# Shaping a minibinder against a DUF302 protein

The target is a DUF302 domain-containing protein from Lysobacter pythonis, or possibly one domain of it.

Target sequence: MRAGAAPGAALHSAASRGDVDATVAALRVAFEAKGIRVFAVIDHAGAAREAGLAMPPTKVIVFGNPKGGTPLMLAHPSLALDLPMRVLVRETAPGRAEVLWHAPSDMERGQGLPAGTLDGLKPLGALVRETVDALGR

Starting binder, 64 residues: SLSAEELYKDPEIRKFAKDYVAKNIGTLRSDPNKTKEYLKEKKGDKWEEYLMVVFAVFLKAAKQ

The site centres on a target helix where Ala22, Ala25, Ala26 and Val29 form a hydrophobic patch, facing the binder's fourth helix. The target's acidic Asp19 and Asp21 lie at one end, its Arg28 and Glu32 toward the other, and its tail, Leu135 to Arg137, alongside.

All structures and outcomes here are computed predictions, untested by experiment. Each trial alters the working design, meaning the best binder so far, and is compared with it. From here on, residues belong to the binder unless marked as the target's.

## The hydrophobic patch and its borders

Problem 1. Asn33 hydrogen-bonds to the backbone of target Asp19 and Gly95, while Met52 rests on target Val29. Is the Asn33Trp, Met52Asp variant predicted to weaken or strengthen the association?

Solution. It weakens it greatly, and no reliable pose emerges. Tryptophan may be too bulky for the target loops, and aspartate puts charge against a nonpolar surface. Either could be responsible.

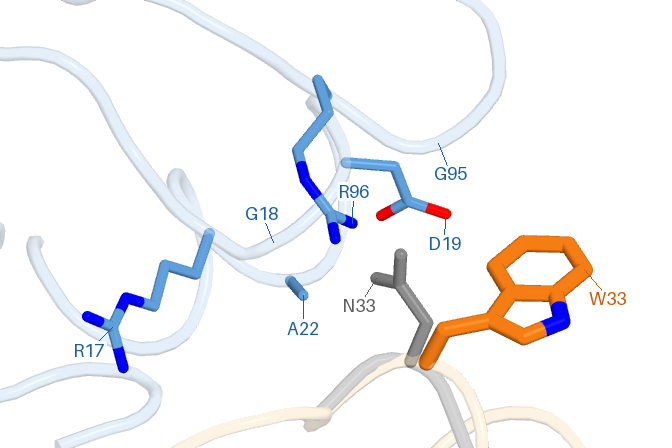
Asn33Trp laid onto the earlier pose near target Asp19 and Gly95, with the old side chain gray, the new one orange and target residues blue. Dashes in these pictures mark polar contacts in a single prediction; the text goes by what most predictions agree on, which may be fewer bonds.

Problem 2. Arg29, in the second helix, lies against target Arg137, their backbones hydrogen-bonded. Leu59 only grazes the patch. Before Arg29Pro and Leu59Ala go on the order sheet, should we expect them to hurt binding?

Solution. No, the prediction is essentially neutral. Pro29 makes a backbone hydrogen bond to target Gly136, and Ala59 has no lasting contact. New links from Ser1 to target Arg28 and from Lys36 to target Asp21 may offset any loss.

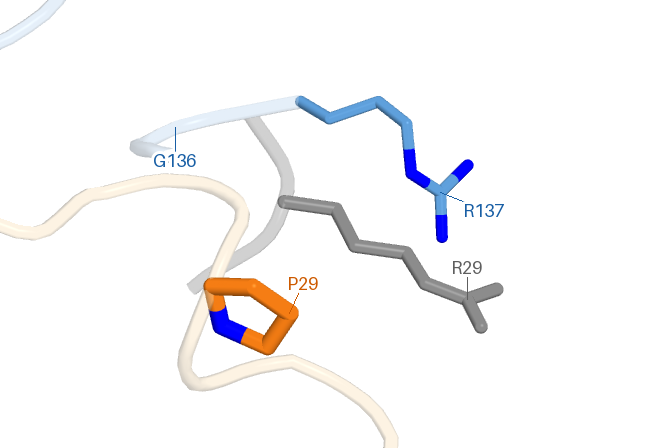
Arg29Pro beside target Gly136 and Arg137.

Problem 3. Met52 covers target Val29, and Phe58 brushes the target's tail. Which way does predicted affinity move with Met52Asp and Phe58Leu?

Solution. Sharply downward, with no dependable pose. Met52Asp is again a suspect, since shielding a carboxylate from water is costly, but it is not tested alone.

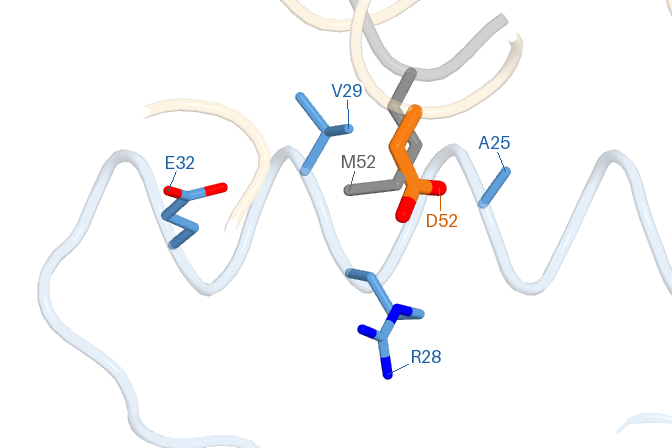
Met52Asp near target Ala25, Arg28 and Val29.

Problem 4. Lys36, in the third helix, forms a salt bridge with target Asp19, and Met52 touches target Val29. Tell me if Lys36Tyr with Met52Glu compromises modelled binding.

Solution. Yes, severely, and the binder cannot be placed with confidence. Tyrosine cannot keep the salt bridge, and glutamate probably suits the patch no better than aspartate.

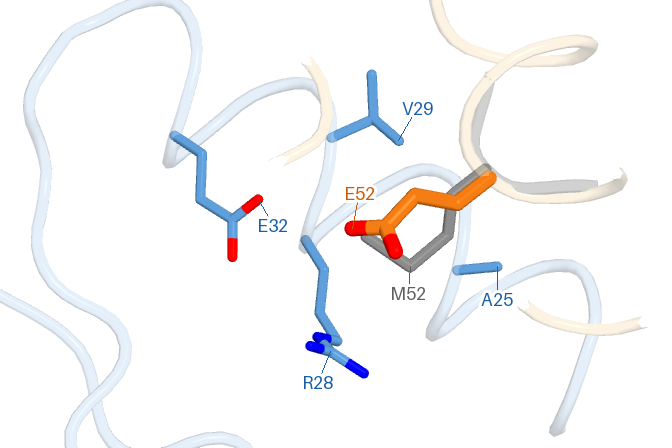
Met52Glu laid onto the earlier pose near target Arg28 and Val29.

Problem 5. Arg29 holds target Arg137, and Leu51 sits on target Ala25. Determine whether Arg29Leu with Leu51Val retains, exceeds or falls short of the working design's predicted binding.

Solution. It falls far short, without a settled pose. Valine may not reach the small alanine and is less comfortable in a helix, though the lost arginine could also matter.

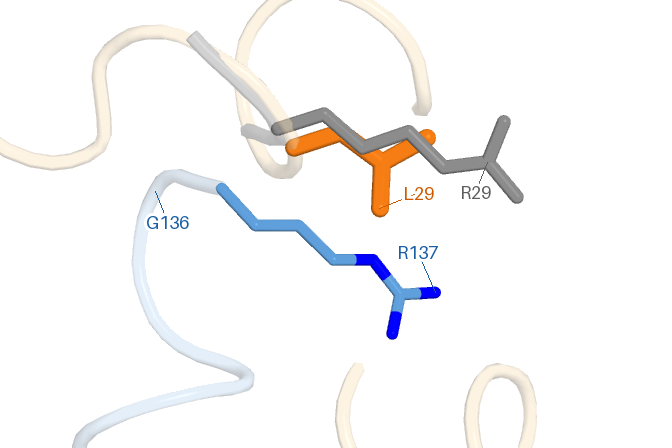
Arg29Leu beside target Gly136 and Arg137.

Problem 6. Ser3, in the opening loop, touches target Glu32, while Arg29 meets target Arg137. Do Ser3Thr and Arg29Val weaken or strengthen the computed association?

Solution. They weaken it. Thr3 keeps its contact, but the binder's Val29 loses the backbone hydrogen bond and only skims the tail, and Pro32 slips off target Gly136. A looser hold on the tail is the likely cause.

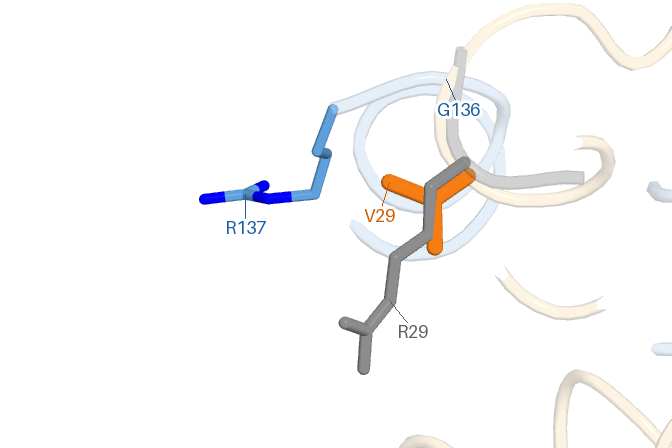
Arg29Val beside target Gly136 and Arg137.

Problem 7. Pro32 nestles against target Leu135 and Gly136, next to Arg29 on target Arg137. Before we order Arg29Ile with Pro32Leu, is the pair expected to hurt binding?

Solution. Yes, predicted binding suffers badly, and no convincing pose remains. Both substitutions may disturb the fit to the tail, and replacing proline could also reshape the start of the third helix.

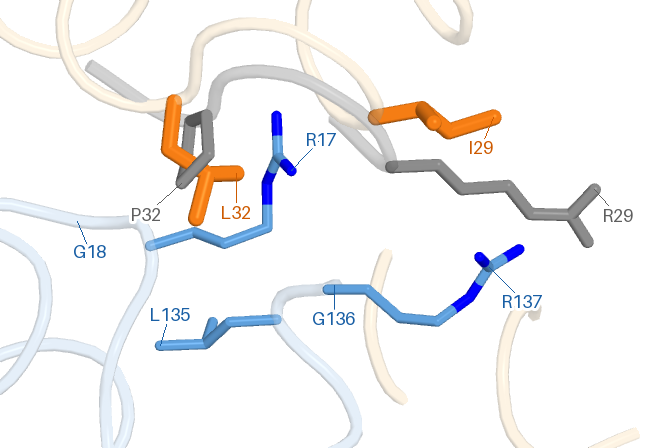
Pro32Leu and Arg29Ile around target Leu135, Gly136 and Arg137.

## The target helix and neighbouring loops

Problem 8. Leu2 has no stable contact, and Leu59 lightly touches target Ala26, Val29, Thr131 and Ala134. Which way does predicted affinity move with Leu2Asn and Leu59Met?

Solution. Upward, and both enter the working design. Met59 settles onto target Ala26 and Val29, while Asn2 just brushes target Arg28. Flexible methionine plausibly reaches the patch better, although the two effects are not separated.

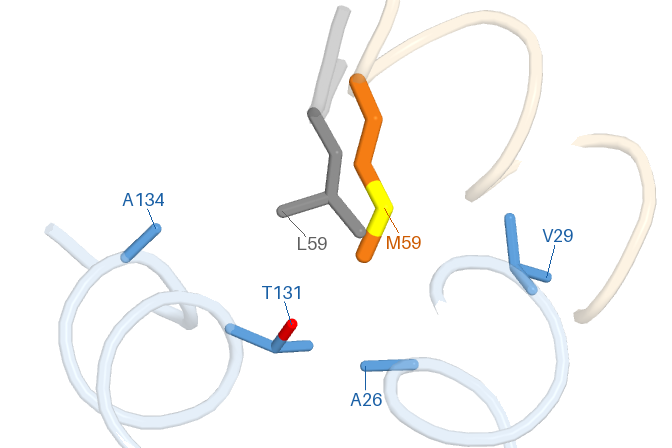
Leu59Met among target Ala26, Val29, Thr131 and Ala134.

Problem 9. Glu5, in the first helix, grazes target Glu32. Phe55 spreads over target Ala22, Ala25, Ala26 and Leu135. Tell me if Glu5Asp with Phe55Gln compromises predicted binding.

Solution. Yes, heavily, leaving no trustworthy pose. Polar glutamine is probably a poor cover for alanine methyl groups, and aspartate may destabilize the first helix.

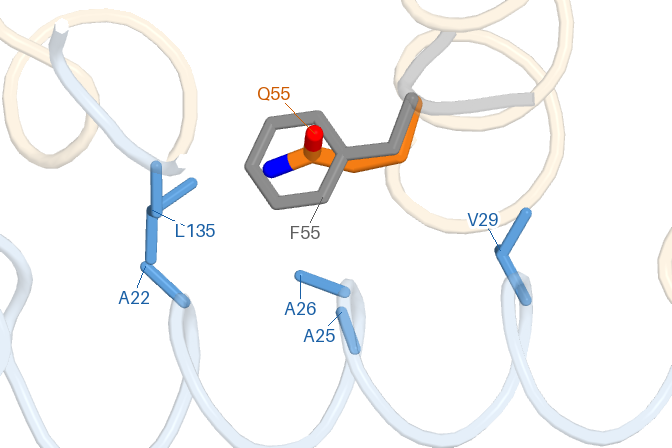
Phe55Gln facing target Ala22, Ala25, Ala26 and Leu135.

Problem 10. Glu5 skims target Glu32, and Asn33 bonds to the backbone of target Asp19 and Gly95. Does Glu5Asn with Asn33Lys retain, exceed or fall short of the working design's modelled binding?

Solution. It falls far short, and the pose is uncertain. Lysine might seem a good partner for target Asp19, but it probably cannot reproduce the short amide's hydrogen bonds. Glu5Asn may contribute too.

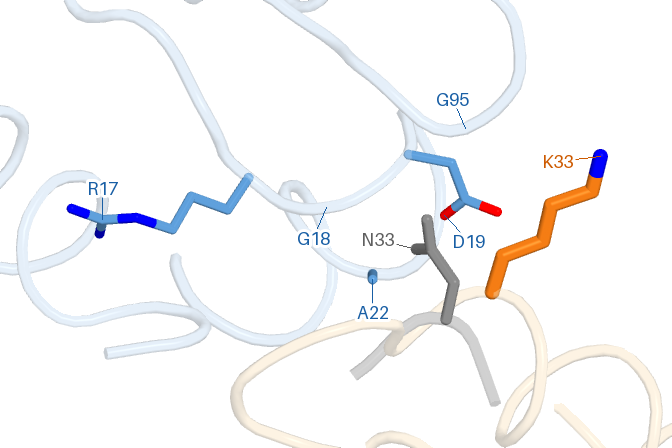
Asn33Lys near target Gly18, Asp19 and Gly95.

Problem 11. Phe55 covers the patch's alanines and target Leu135, while Met59 covers target Ala26 and Val29. Do Phe55Ile and Met59Phe weaken or strengthen the predicted association?

Solution. They do neither, so the working design stays. Ile55 contacts target Ala25, Ala26 and Val29, and Phe59 keeps methionine's partners while reaching target Thr131 and Ala134. Lys36 also gains a salt bridge to target Asp21. The larger residue at 59 may compensate for the smaller one at 55.

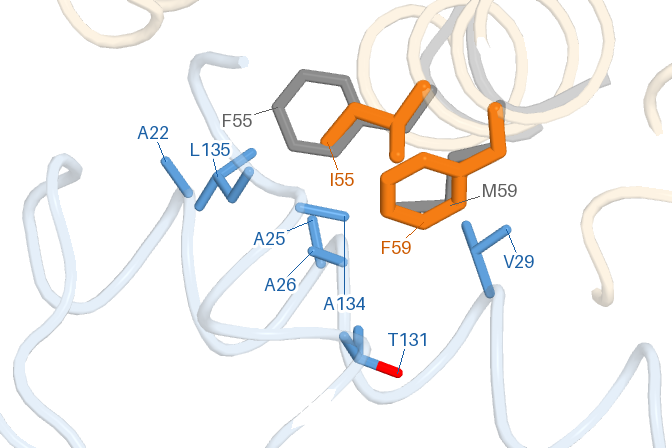
Phe55Ile and Met59Phe with target Ala25, Ala26, Val29, Thr131 and Ala134.

Problem 12. Glu5 again starts near target Glu32, and Phe55 on the patch. Before Glu5Asp with Phe55Ile goes on order, does it hurt computed binding?

Solution. Yes, greatly, with no clear pose. Isoleucine is tolerated beside Phe59, so it may need that neighbour, or Glu5Asp may do more harm than glutamate's faint contact suggests.

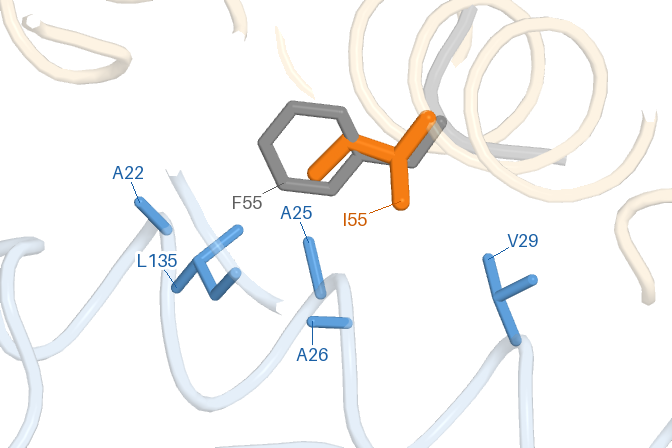
Phe55Ile facing target Ala22, Ala25, Ala26 and Val29.

## The charged rim

Problem 13. Ala4 hydrogen-bonds through its backbone to target Glu32, and Glu48 forms a salt bridge with target Arg28. Where does predicted affinity go with Ala4Leu and Glu48Lys?

Solution. Steeply downward, and no reliable pose is found. Lysine likely turns attraction into repulsion, while leucine may crowd the target helix.

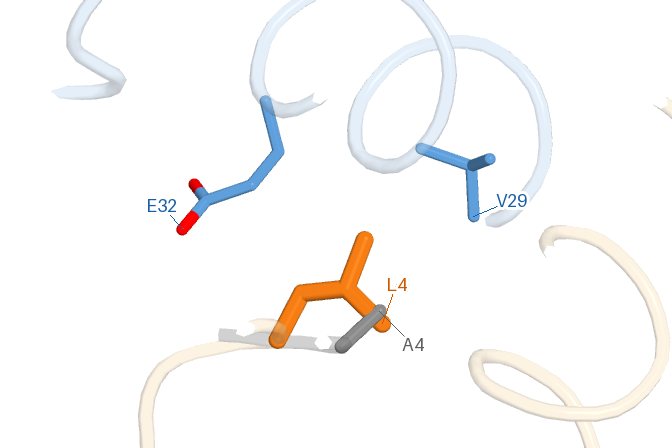
Ala4Leu near target Val29 and Glu32.

Problem 14. Asn2 scarcely reaches target Arg28, whereas Asn33 fits against target Gly18 and Asp19. Tell me if Asn2Tyr with Asn33His compromises expected binding.

Solution. Yes, severely, and the pose is unresolved. Histidine can form hydrogen bonds, but its ring may present them at unsuitable angles here. An effect of Tyr2 cannot be excluded.

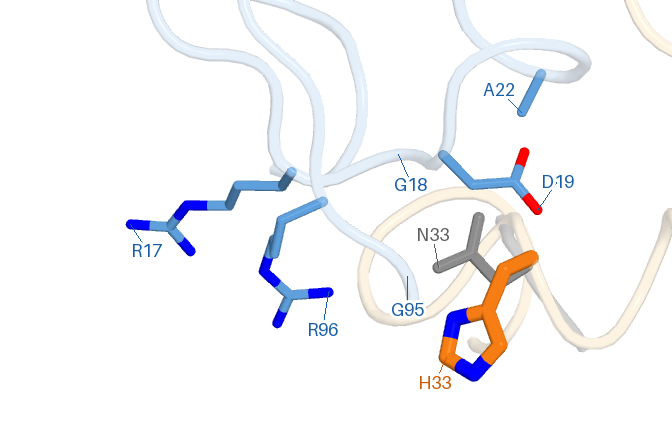
Asn33His near target Gly18, Asp19 and Gly95.

Problem 15. Lys36 pairs with target Asp19, and Glu37 lies close to the same acid. Determine whether Lys36Arg with Glu37Leu retains, exceeds or falls short of the working design's predicted binding.

Solution. It exceeds it, and both substitutions carry forward. Arg36 keeps the salt bridge and lies against target Asp21 and Ala22, while Leu37 makes no persistent contact. Broader packing and relief of charge repulsion may each help.

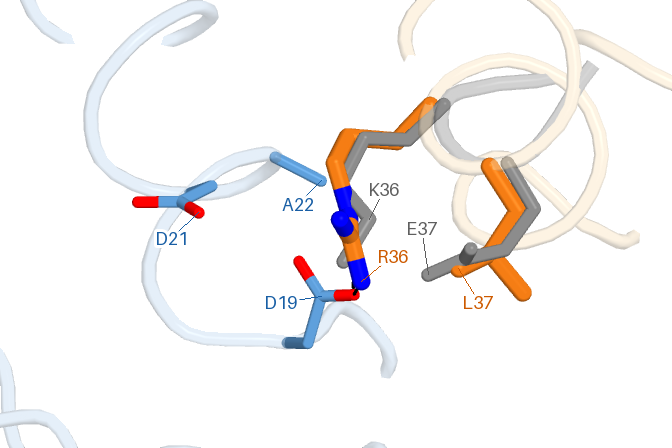
Lys36Arg and Glu37Leu near target Asp19, Asp21 and Ala22.

Problem 16. Arg36 now engages target Asp19, Asp21 and Ala22, and Met59 meets target Ala26 and Val29. Do Arg36Lys and Met59Leu weaken or strengthen the modelled association?

Solution. They weaken it greatly. Yet Lys36 forms salt bridges with both aspartates, and Leu59 touches the same residues as methionine. Pro32 loses target Gly136, but the contacts do not explain so large a drop.

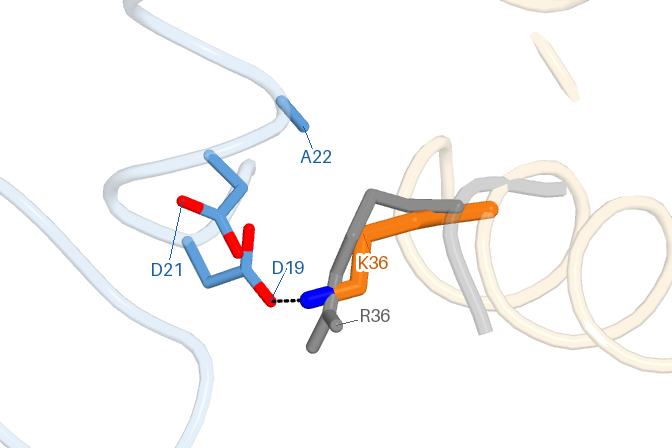
Arg36Lys near target Asp19, Asp21 and Ala22.

Problem 17. Ser3 rests on target Glu32, and Ser30, in the second helix, brushes target Gly136 and Arg137. Before we order Ser3Asn with Ser30Asp, is the pair predicted to hurt binding?

Solution. No, it helps, and both join the working design. Asn3 keeps serine's contact. Asp30 lies against target Arg137, forms a salt bridge with it and takes over the backbone hydrogen bond from Arg29, which stays nearby. This charge pairing is the likelier explanation, though it is not isolated.

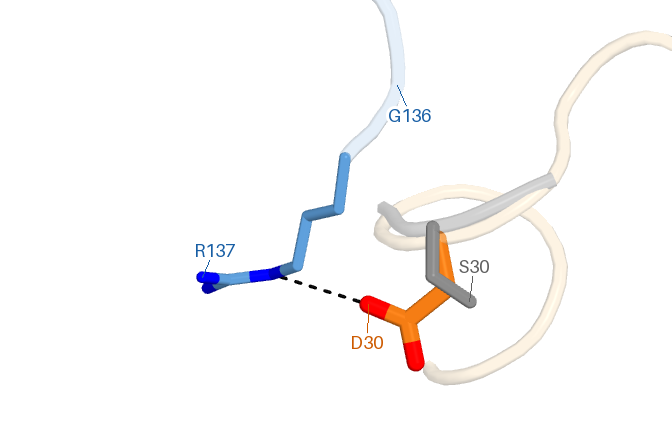
Ser30Asp beside target Gly136 and Arg137.

Problem 18. Asn33 bonds to the backbone of target Asp19 and Gly95, and Arg36 pairs with that aspartate's side chain. Which way does predicted affinity move with Asn33Tyr and Arg36Ile?

Solution. Far downward, without a credible pose. The pair probably removes both polar anchors on this target loop.

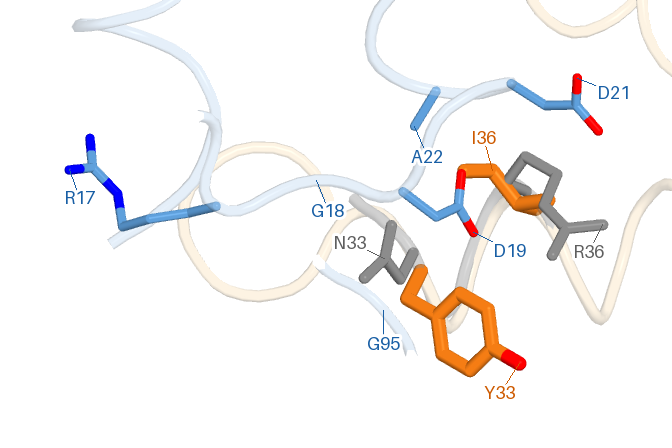
Asn33Tyr and Arg36Ile laid onto the earlier pose near target Asp19, Asp21 and Gly95.

## The whole interface

The best design comes from trial 17 and carries Leu2Asn, Ser3Asn, Ser30Asp, Lys36Arg, Glu37Leu and Leu59Met. It is predicted to bind far better than the starting binder, with a confidently modelled interface.

Final binder: SNNAEELYKDPEIRKFAKDYVAKNIGTLRDDPNKTRLYLKEKKGDKWEEYLMVVFAVFMKAAKQ

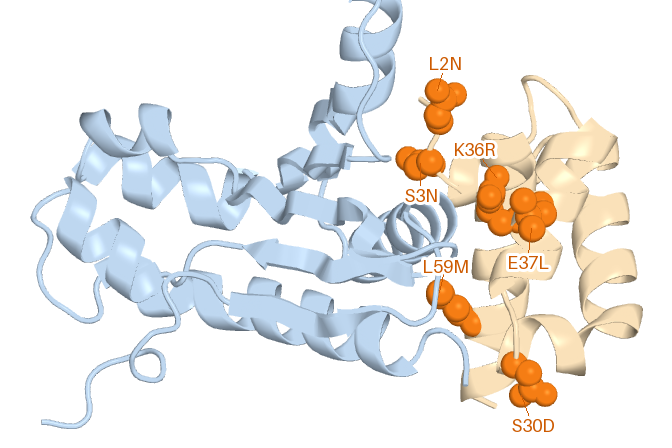
The final complex, with the target pale blue, the binder pale orange and side chains that differ from the start as orange spheres.

Because substitutions come in pairs, preferences at single positions are inferences. At the centre, the predictions favor a nonpolar face of Leu51, Met52, Phe55 and Met59 over the target's alanines and Val29, with Ile55 plus Phe59 a comparable alternative. They disfavor variants with an acid at 52, glutamine at 55 or valine at 51.

Around that face, they favor compact, polar Asn33 against the target's loop backbone, Arg36 against target Asp19, and an uncharged residue at 37. The target's tail is best served by Pro32, a backbone hydrogen bond, and Asp30 opposite target Arg137. At the other end, they favor keeping Glu48 for target Arg28, and Ala4 and Glu5 beside target Glu32. The changes to avoid on this rim are rings or lysine at 33, branched hydrophobic residues at 29, loss of positive charge at 36 and charge reversal at 48.